Researcher: The target is a bacterial protein called ATPase P, possibly just one domain of it, and the binder is a 92-residue minibinder.

Target sequence: MITASVPGWGDLSIEYLLIDFNGTAAYDGKFKERVPALLAEISKQAKVIVITADTYGTVEKETAAAGLSVVTVDESESGEDKARVVRELGPEKVAAIGNGANDAAMFREAALGIAVIGEEGCATSALKEADVVVTDVVRALEMFLHPERLVATLRD

Starting binder: QASPEDLLNPREVKSLERLERHLAAETSLEKSRALVASAKAIFARIVERNRAAGVSFQQVKDSANGRRFYDLVRKYGGATAEGIPASEAARQ

Predicted structure:
Amino acid sequence: MITASVPGWGDLSIEYLLIDFNGTAAYDGKFKERVPALLAEISKQAKVIVITADTYGTVEKETAAAGLSVVTVDESESGEDKARVVRELGPEKVAAIGNGANDAAMFREAALGIAVIGEEGCATSALKEADVVVTDVVRALEMFLHPERLVATLRD
Amino acid sequence: QASPEDLLNPREVKSLERLERHLAAETSLEKSRALVASAKAIFARIVERNRAAGVSFQQVKDSANGRRFYDLVRKYGGATAEGIPASEAARQ
């Protein structure tokens, strides 16, 4: 469990980290450099789940090699499916990372939403629902290993 | 002398809005009771945080979002104790 007490913003008690694959954790169907190692370190304290709209086999191979759980959602209903996963896990226990319009509902439900403006950009609808924005997913992942960075960013 | 307008932090406001949506839609009595238990736990933490800062329970209830949260807990807590699912209570 990853905890942070953020003056003026609130408290976090994260048991689950949901992270989108393409455009967030991955580029060209492969994890970005350092991402698997950081997710493995986070997995020691929280359940890491890669959440993706669809796959042609690469996401399954990449996540299996990293020992990570995968949840596949229906592409036609992906935003609401992602939000449903957050509700089933317990919204107060979930942090979510993503870049796409189909991540907006997940951010609205989760205790913490982090939007990534990376190589594939970030939908403004996702930005509007996020609590934190980063330009590199590695920086988002490092915040879970160094919660004082979350505190410094969010504190009032 | 001034009434605090908003004694919920942004995380607590987000939780209130989420609970409002979920309670309004929940047709299962068992799940309604779980949502009410969650709402009560969150509200108790809000009250305690404010008490530690010298803010009374009455001041929390008189604040805009504190009142919304208190009323939510009372409404759905009462209804589910009588065996009424949250979505049915929301349609009153």
């Amino acid at each position: 469990m990853i905890t942070a007490s953020v003056p003026g913003w609130g408290d976090l008690s994260i048991e689950y980290l949901l992270i989108d694959f393409n455009g967030t954790a991955a580029y060209d169907g492969k994890f970005k450099e350092r991402v698997p190692a950081l997710l493995a370190e986070i997995s020691k304290q929280a359940k890491v789940i890669v959440i993706t709209a669809d796959t042609y086999g690469t996401v399954e191979k990449e996540t299996a090699a990293a020992g990570l759980s995968v949840v596949t959602v229906d592409e036609s209903e992906s935003g609401e499916d992602k939000a449903r996963v957050v509700r089933e896990l317990g919204p107060e226990k979930v942090a979510a990372i993503g870049n796409g319009a189909n991540d907006a509902a997940m951010f609205r439900e989760a205790a913490l939403g982090i939007a990534v403006i990376g190589e594939e950009g970030c939908a403004t609808s996702a930005l509007k629902e996020a609590d934190v924005v980063v330009t590199d997913v590695v920086r988002a992942l490092e915040m879970f290993l160094h919660p004082e960075r979350l505190v410094a960013t969010l504190r009032d | 002398q001034a009434s605090p307008e908003d004694l919920l932090n942004p995380r607590e406001v987000k939780s209130l809005e989420r609970l409002e949506r979920h309670l309004a839609a929940e047709t299962s009595l068992e799940k309604s009771r779980a949502l009410v238990a969650s709402a009560k736990a969150i509200f108790a933490r809000i009250v305690e945080r404010n008490r530690a800062a010298g803010v009374s329970f009455q001041q929390v209830k008189d604040s805009a979002n504190g009142r919304r949260f208190y009323d939510l807990v009372r409404k759905y807590g009462g209804a589910t104790a009588e065996g009424i699912p949250a979505s049915e209570a929301a349609r009153q």

Where is the site?

Modeller: It spans the target's strand residues W9 to D11, helical residues including R87, P91, E92 and F107 to E109, and loop residues A110, A111 and D131. The binder meets it with helix 1 and the preceding loop. All structures and binding effects here are predictions, and none has been measured.

Researcher: With the starting binder as the reference, what does K14->R/R18->D do?

Modeller: In binder helix 1, K14 hydrogen-bonds to the backbone of target F107 and A110, lies against R108 and forms a salt bridge with D131. Binder R18 rests on target P91 and E109 and pairs with E92. The mutant is predicted to be strongly deleterious, with no reliable binding arrangement. Aspartate probably repels the glutamates, and arginine may not fit where lysine does, but their effects cannot be separated.

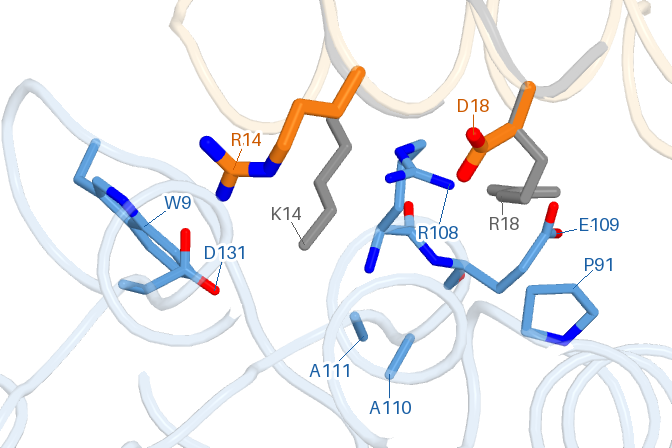
K14->R/R18->D overlaid on the reference pose, with old side chains gray, new ones orange and target residues, including P91, R108, E109 and D131, blue. In every panel, a dashed line is a polar contact in that particular model; the text goes by what most predictions agree on, which may be fewer bonds.

Researcher: What about A44->G?

Modeller: Binder A44, in helix 2, has no lasting contact with the target. The mutation is predicted to be neutral. Glycine makes none either, and its usual cost to a helix does not show.

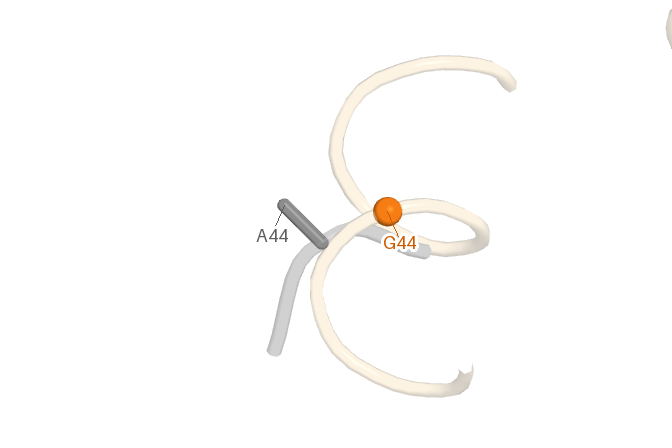
A44->G, with no target residue near enough to draw.

Researcher: And K40->R?

Modeller: Binder K40 is also in helix 2 and off the interface. This swap is predicted to be harmless, probably because arginine keeps the charge and likewise stays clear of the target.

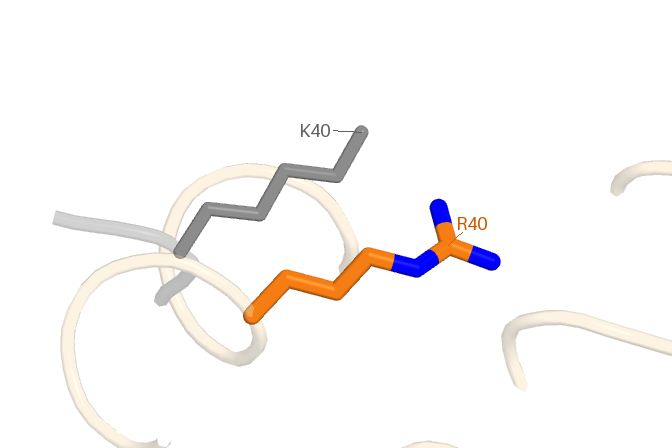
K40->R, with no target residue in range.

Researcher: How does E17->D fare?

Modeller: Binder E17 lies in helix 1 without steadily touching the target. Shortening it is predicted to be neutral. Aspartate stays uninvolved, although binder R11 loses its hydrogen bond to the backbone of target D11, which suggests that bond is dispensable. The reference is unchanged.

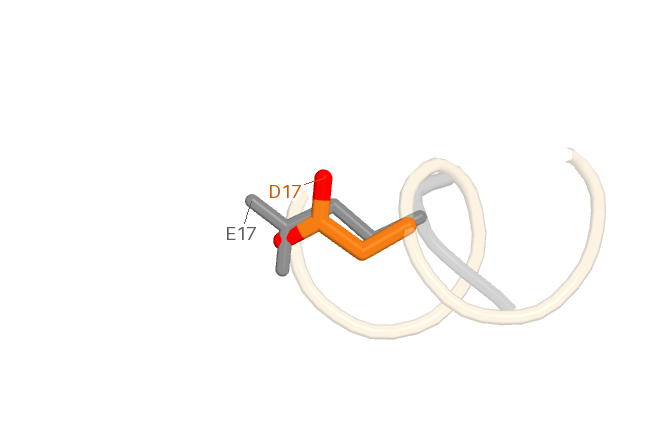
E17->D, with no target residue close enough to show.

Researcher: What happens with N9->T?

Modeller: Binder N9, in the loop before helix 1, leans on target W9. Threonine is predicted to destabilize the complex, and the binder's placement becomes uncertain. Its branched side chain may suit the loop or the tryptophan ring less well.

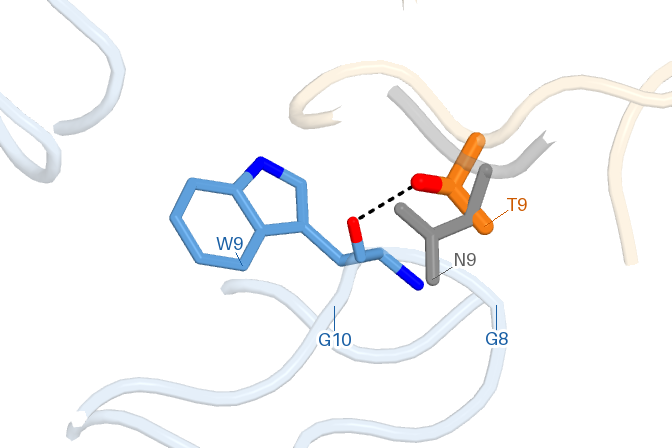
N9->T beside target G8, W9 and G10.

Researcher: And R11->Y?

Modeller: Binder R11, early in helix 1, lies against target W9, G10 and A111. It makes a backbone-to-backbone hydrogen bond with W9, bonds to the D11 backbone and forms a salt bridge with E92. Tyrosine is predicted to be very harmful, leaving no dependable pose. A rigid, uncharged ring probably cannot follow that surface, and it cannot supply the salt bridge.

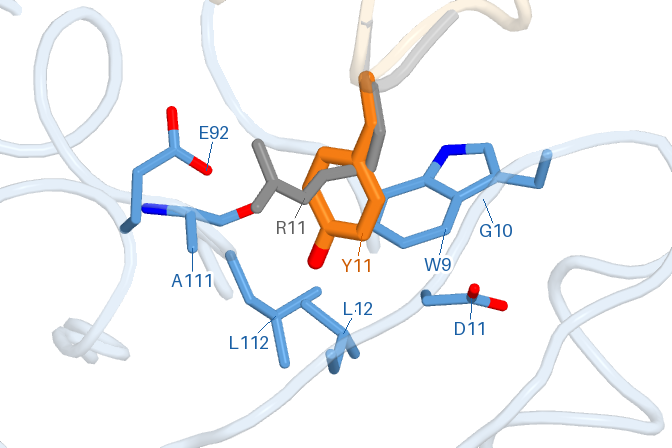
R11->Y overlaid on the reference pose, near target W9, G10, D11, E92 and A111.

Researcher: What does R11->I/K14->H give?

Modeller: It replaces the binder arginine linking target W9 and E92, and the lysine reaching target D131 and the F107 and A110 backbone. The pair is predicted to destabilize the complex severely, and no clear pose emerges. Both replacements are shorter and largely uncharged, so lost reach and salt bridges are plausible causes, in unknown proportion.

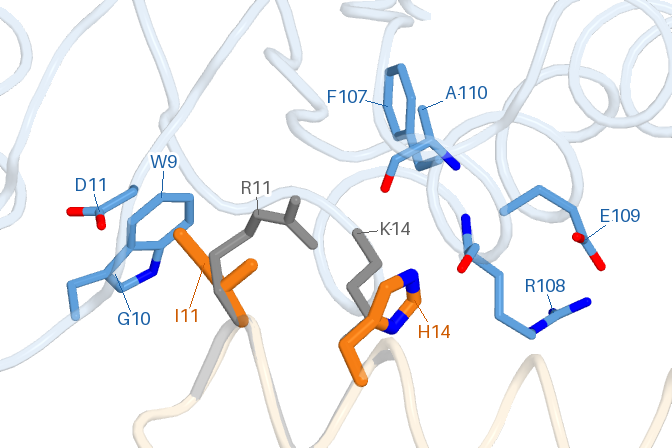
R11->I/K14->H overlaid on the reference pose, with target W9 to D11 and F107 to A110.

Researcher: How about P10->K/H22->D?

Modeller: Binder P10, at the start of helix 1, touches target W9. Further along, binder H22 sits against target R87 and E109 and hydrogen-bonds to the latter. This mutant is predicted to be deleterious, with its docking unresolved. Lysine gives up proline's rigidity and aspartate may repel target E109, so either could be responsible.

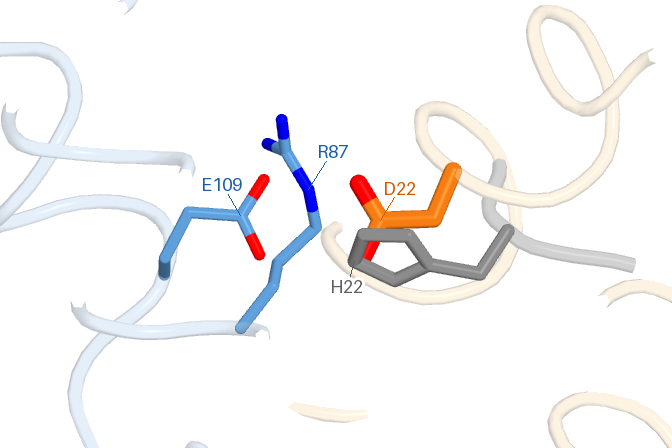
The H22->D mutation with target R87 and E109.

Researcher: And R11->M/R18->E?

Modeller: Both binder arginines pair with target E92, while R11 also covers target W9 and R18 covers P91 and E109. Replacing them is predicted to be highly deleterious, and the binder finds no convincing position. The likely trouble is that an acidic patch loses positive partners and gains a negative neighbour, though neither mutation is isolated.

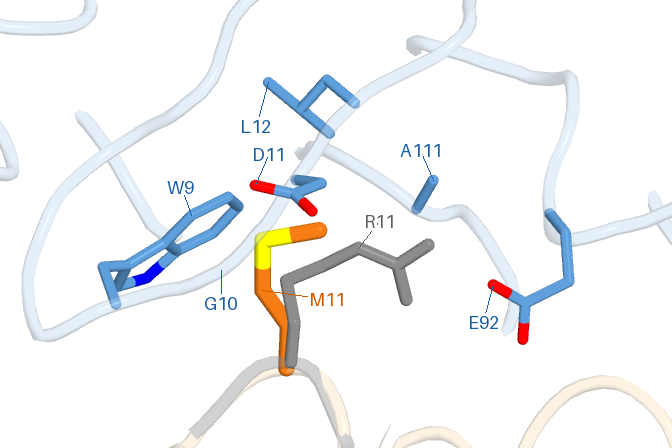
The R11->M mutation overlaid on the reference pose, near target W9, G10, E92 and A111.

Researcher: What does P10->M do?

Modeller: The binder proline's only target contact is W9. Methionine is predicted to be very harmful, and no trustworthy pose remains. Hydrophobicity alone seems insufficient: proline may both fit against the tryptophan and fix the start of the helix.

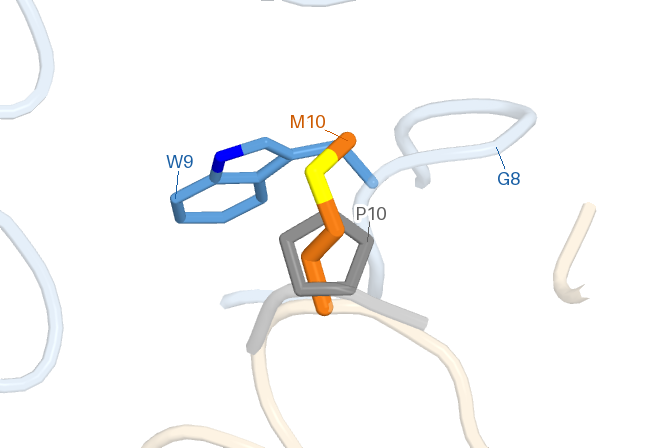
P10->M next to target G8 and W9.

Researcher: What about H22->W?

Modeller: Binder H22 touches target R87 and hydrogen-bonds to E109. Tryptophan is predicted to destabilize the complex, leaving the binding mode in doubt. The larger ring may be hard to accommodate while keeping that bond.

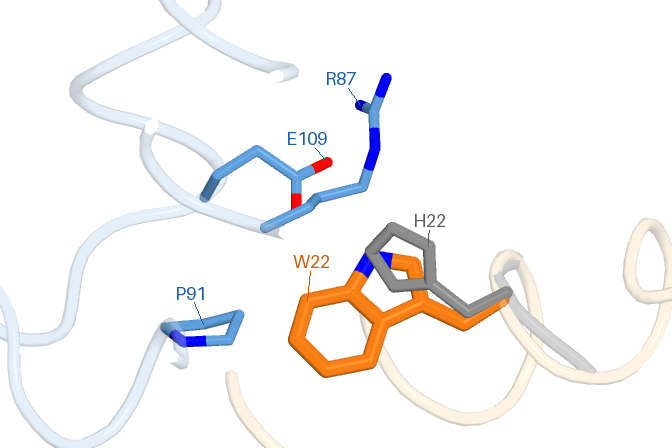
H22->W overlaid on the reference pose, with target R87, P91 and E109.

Researcher: And S38->E?

Modeller: Binder S38, in helix 2, has no persistent target contact. The mutation is predicted to be beneficial, and this mutant becomes the reference. Binder R11 gains a hydrogen bond to the backbone of target A111 and loses the one to D11. The new glutamate lies near target E92, normally an unfavorable pairing, so its own contacts do not explain the gain.

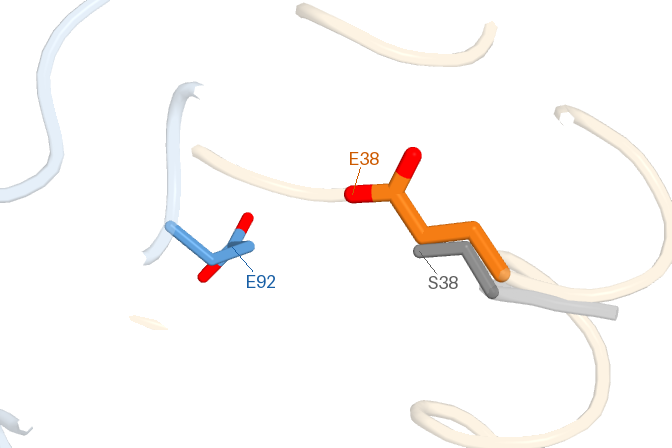
S38->E with target E92.

Researcher: On that reference, what does R21->K/I42->F do?

Modeller: Binder R21, in helix 1, forms a salt bridge with target E109 and lies against R108 despite their shared charge. Binder I42, in helix 2, now rests on target E92. The combination is predicted to be strongly deleterious, with no well-defined pose. Lysine lacks arginine's flat, multiply bonding tip, and phenylalanine may crowd target E92. Either could account for it.

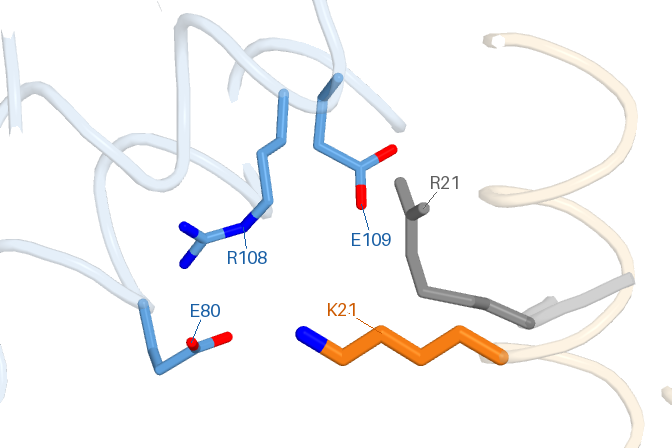
The R21->K mutation near target E80, R108 and E109.

Researcher: How does S15->A fare?

Modeller: Binder S15, in helix 1, hydrogen-bonds to target E92. Alanine is predicted to be harmful. It only grazes the glutamate, so the missing hydroxyl bond is the likely cost.

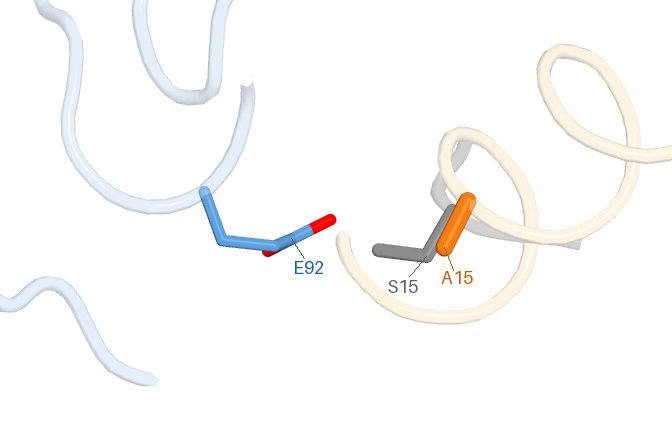
S15->A facing target E92.

Researcher: What about H22->N/R51->K?

Modeller: Binder H22 still touches target R87 and bonds to E109, while binder R51, in helix 2, has no stable target contact. This mutant is predicted to stabilize the complex greatly and becomes the reference. Asparagine keeps the E109 bond without leaning on R87, K51 stays off the interface, and binder R21 gains a hydrogen bond to the backbone of target R108. A compact, neutral donor may suit position 22 better than bulk or negative charge, but the credit belongs to the pair.

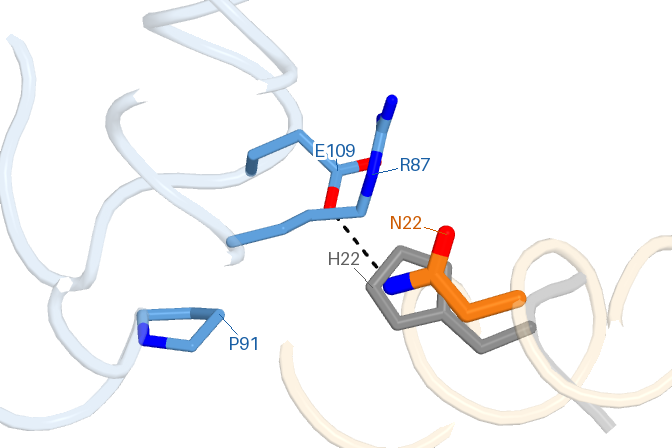
The H22->N mutation with target R87, P91 and E109.

Researcher: And N9->T/R18->Y?

Modeller: Binder N9 contacts target W9, and binder R18 lies across target P91 and E109 while pairing with E92. Together the mutations are predicted to be severely deleterious, with no credible pose. Threonine alone is unfavorable in the starting binder, and losing the salt bridge probably adds to that.

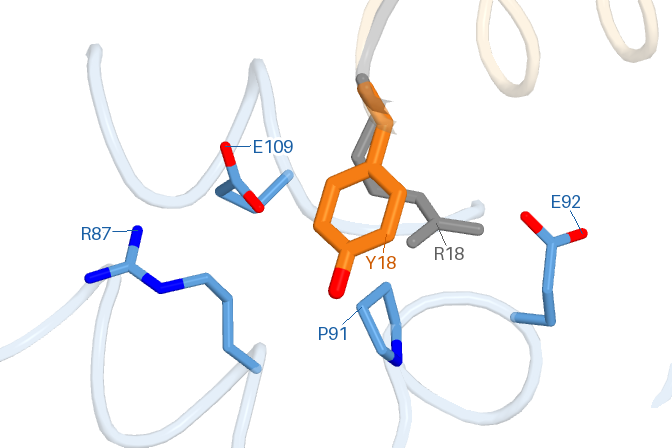
The R18->Y mutation overlaid on the reference pose, with target R87, P91, E92 and E109.

Researcher: Which design comes out best overall?

Modeller: The one carrying H22->N/S38->E/R51->K. It is predicted to be far better than the start, with a confidently modelled interface.

Final binder: QASPEDLLNPREVKSLERLERNLAAETSLEKSRALVAEAKAIFARIVERNKAAGVSFQQVKDSANGRRFYDLVRKYGGATAEGIPASEAARQ

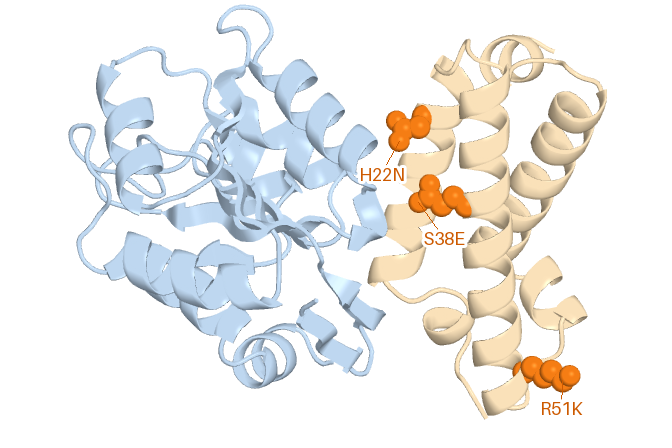
The final complex, with the target pale blue, the binder pale orange and side chains that differ from the start as orange spheres.

Researcher: So what does this target want from a binder?

Modeller: The predictions favor a helix that presents long, positive side chains to the target's acids and exposed backbone. Binder R11 and R18 pair with target E92, R21 with E109, and K14 with D131. R11 is the best supported, since the others change only alongside a second mutation. Small hydrogen-bond donors complete the face, with binder S15 for target E92 and N22 for E109, while binder N9 and P10 sit against target W9. In helix 2, binder I42 rests on target E92 and glutamate is favored at 38 for unclear reasons.

Binder positions 17, 40 and 44 tolerate the modest swaps tried. The predictions argue against stripping the positive charges, replacing N9 with threonine, or losing the proline at 10 or the hydroxyl at 15. They also disfavor a bulky ring at 11 or 22 and, less certainly, acids at 18 or 22.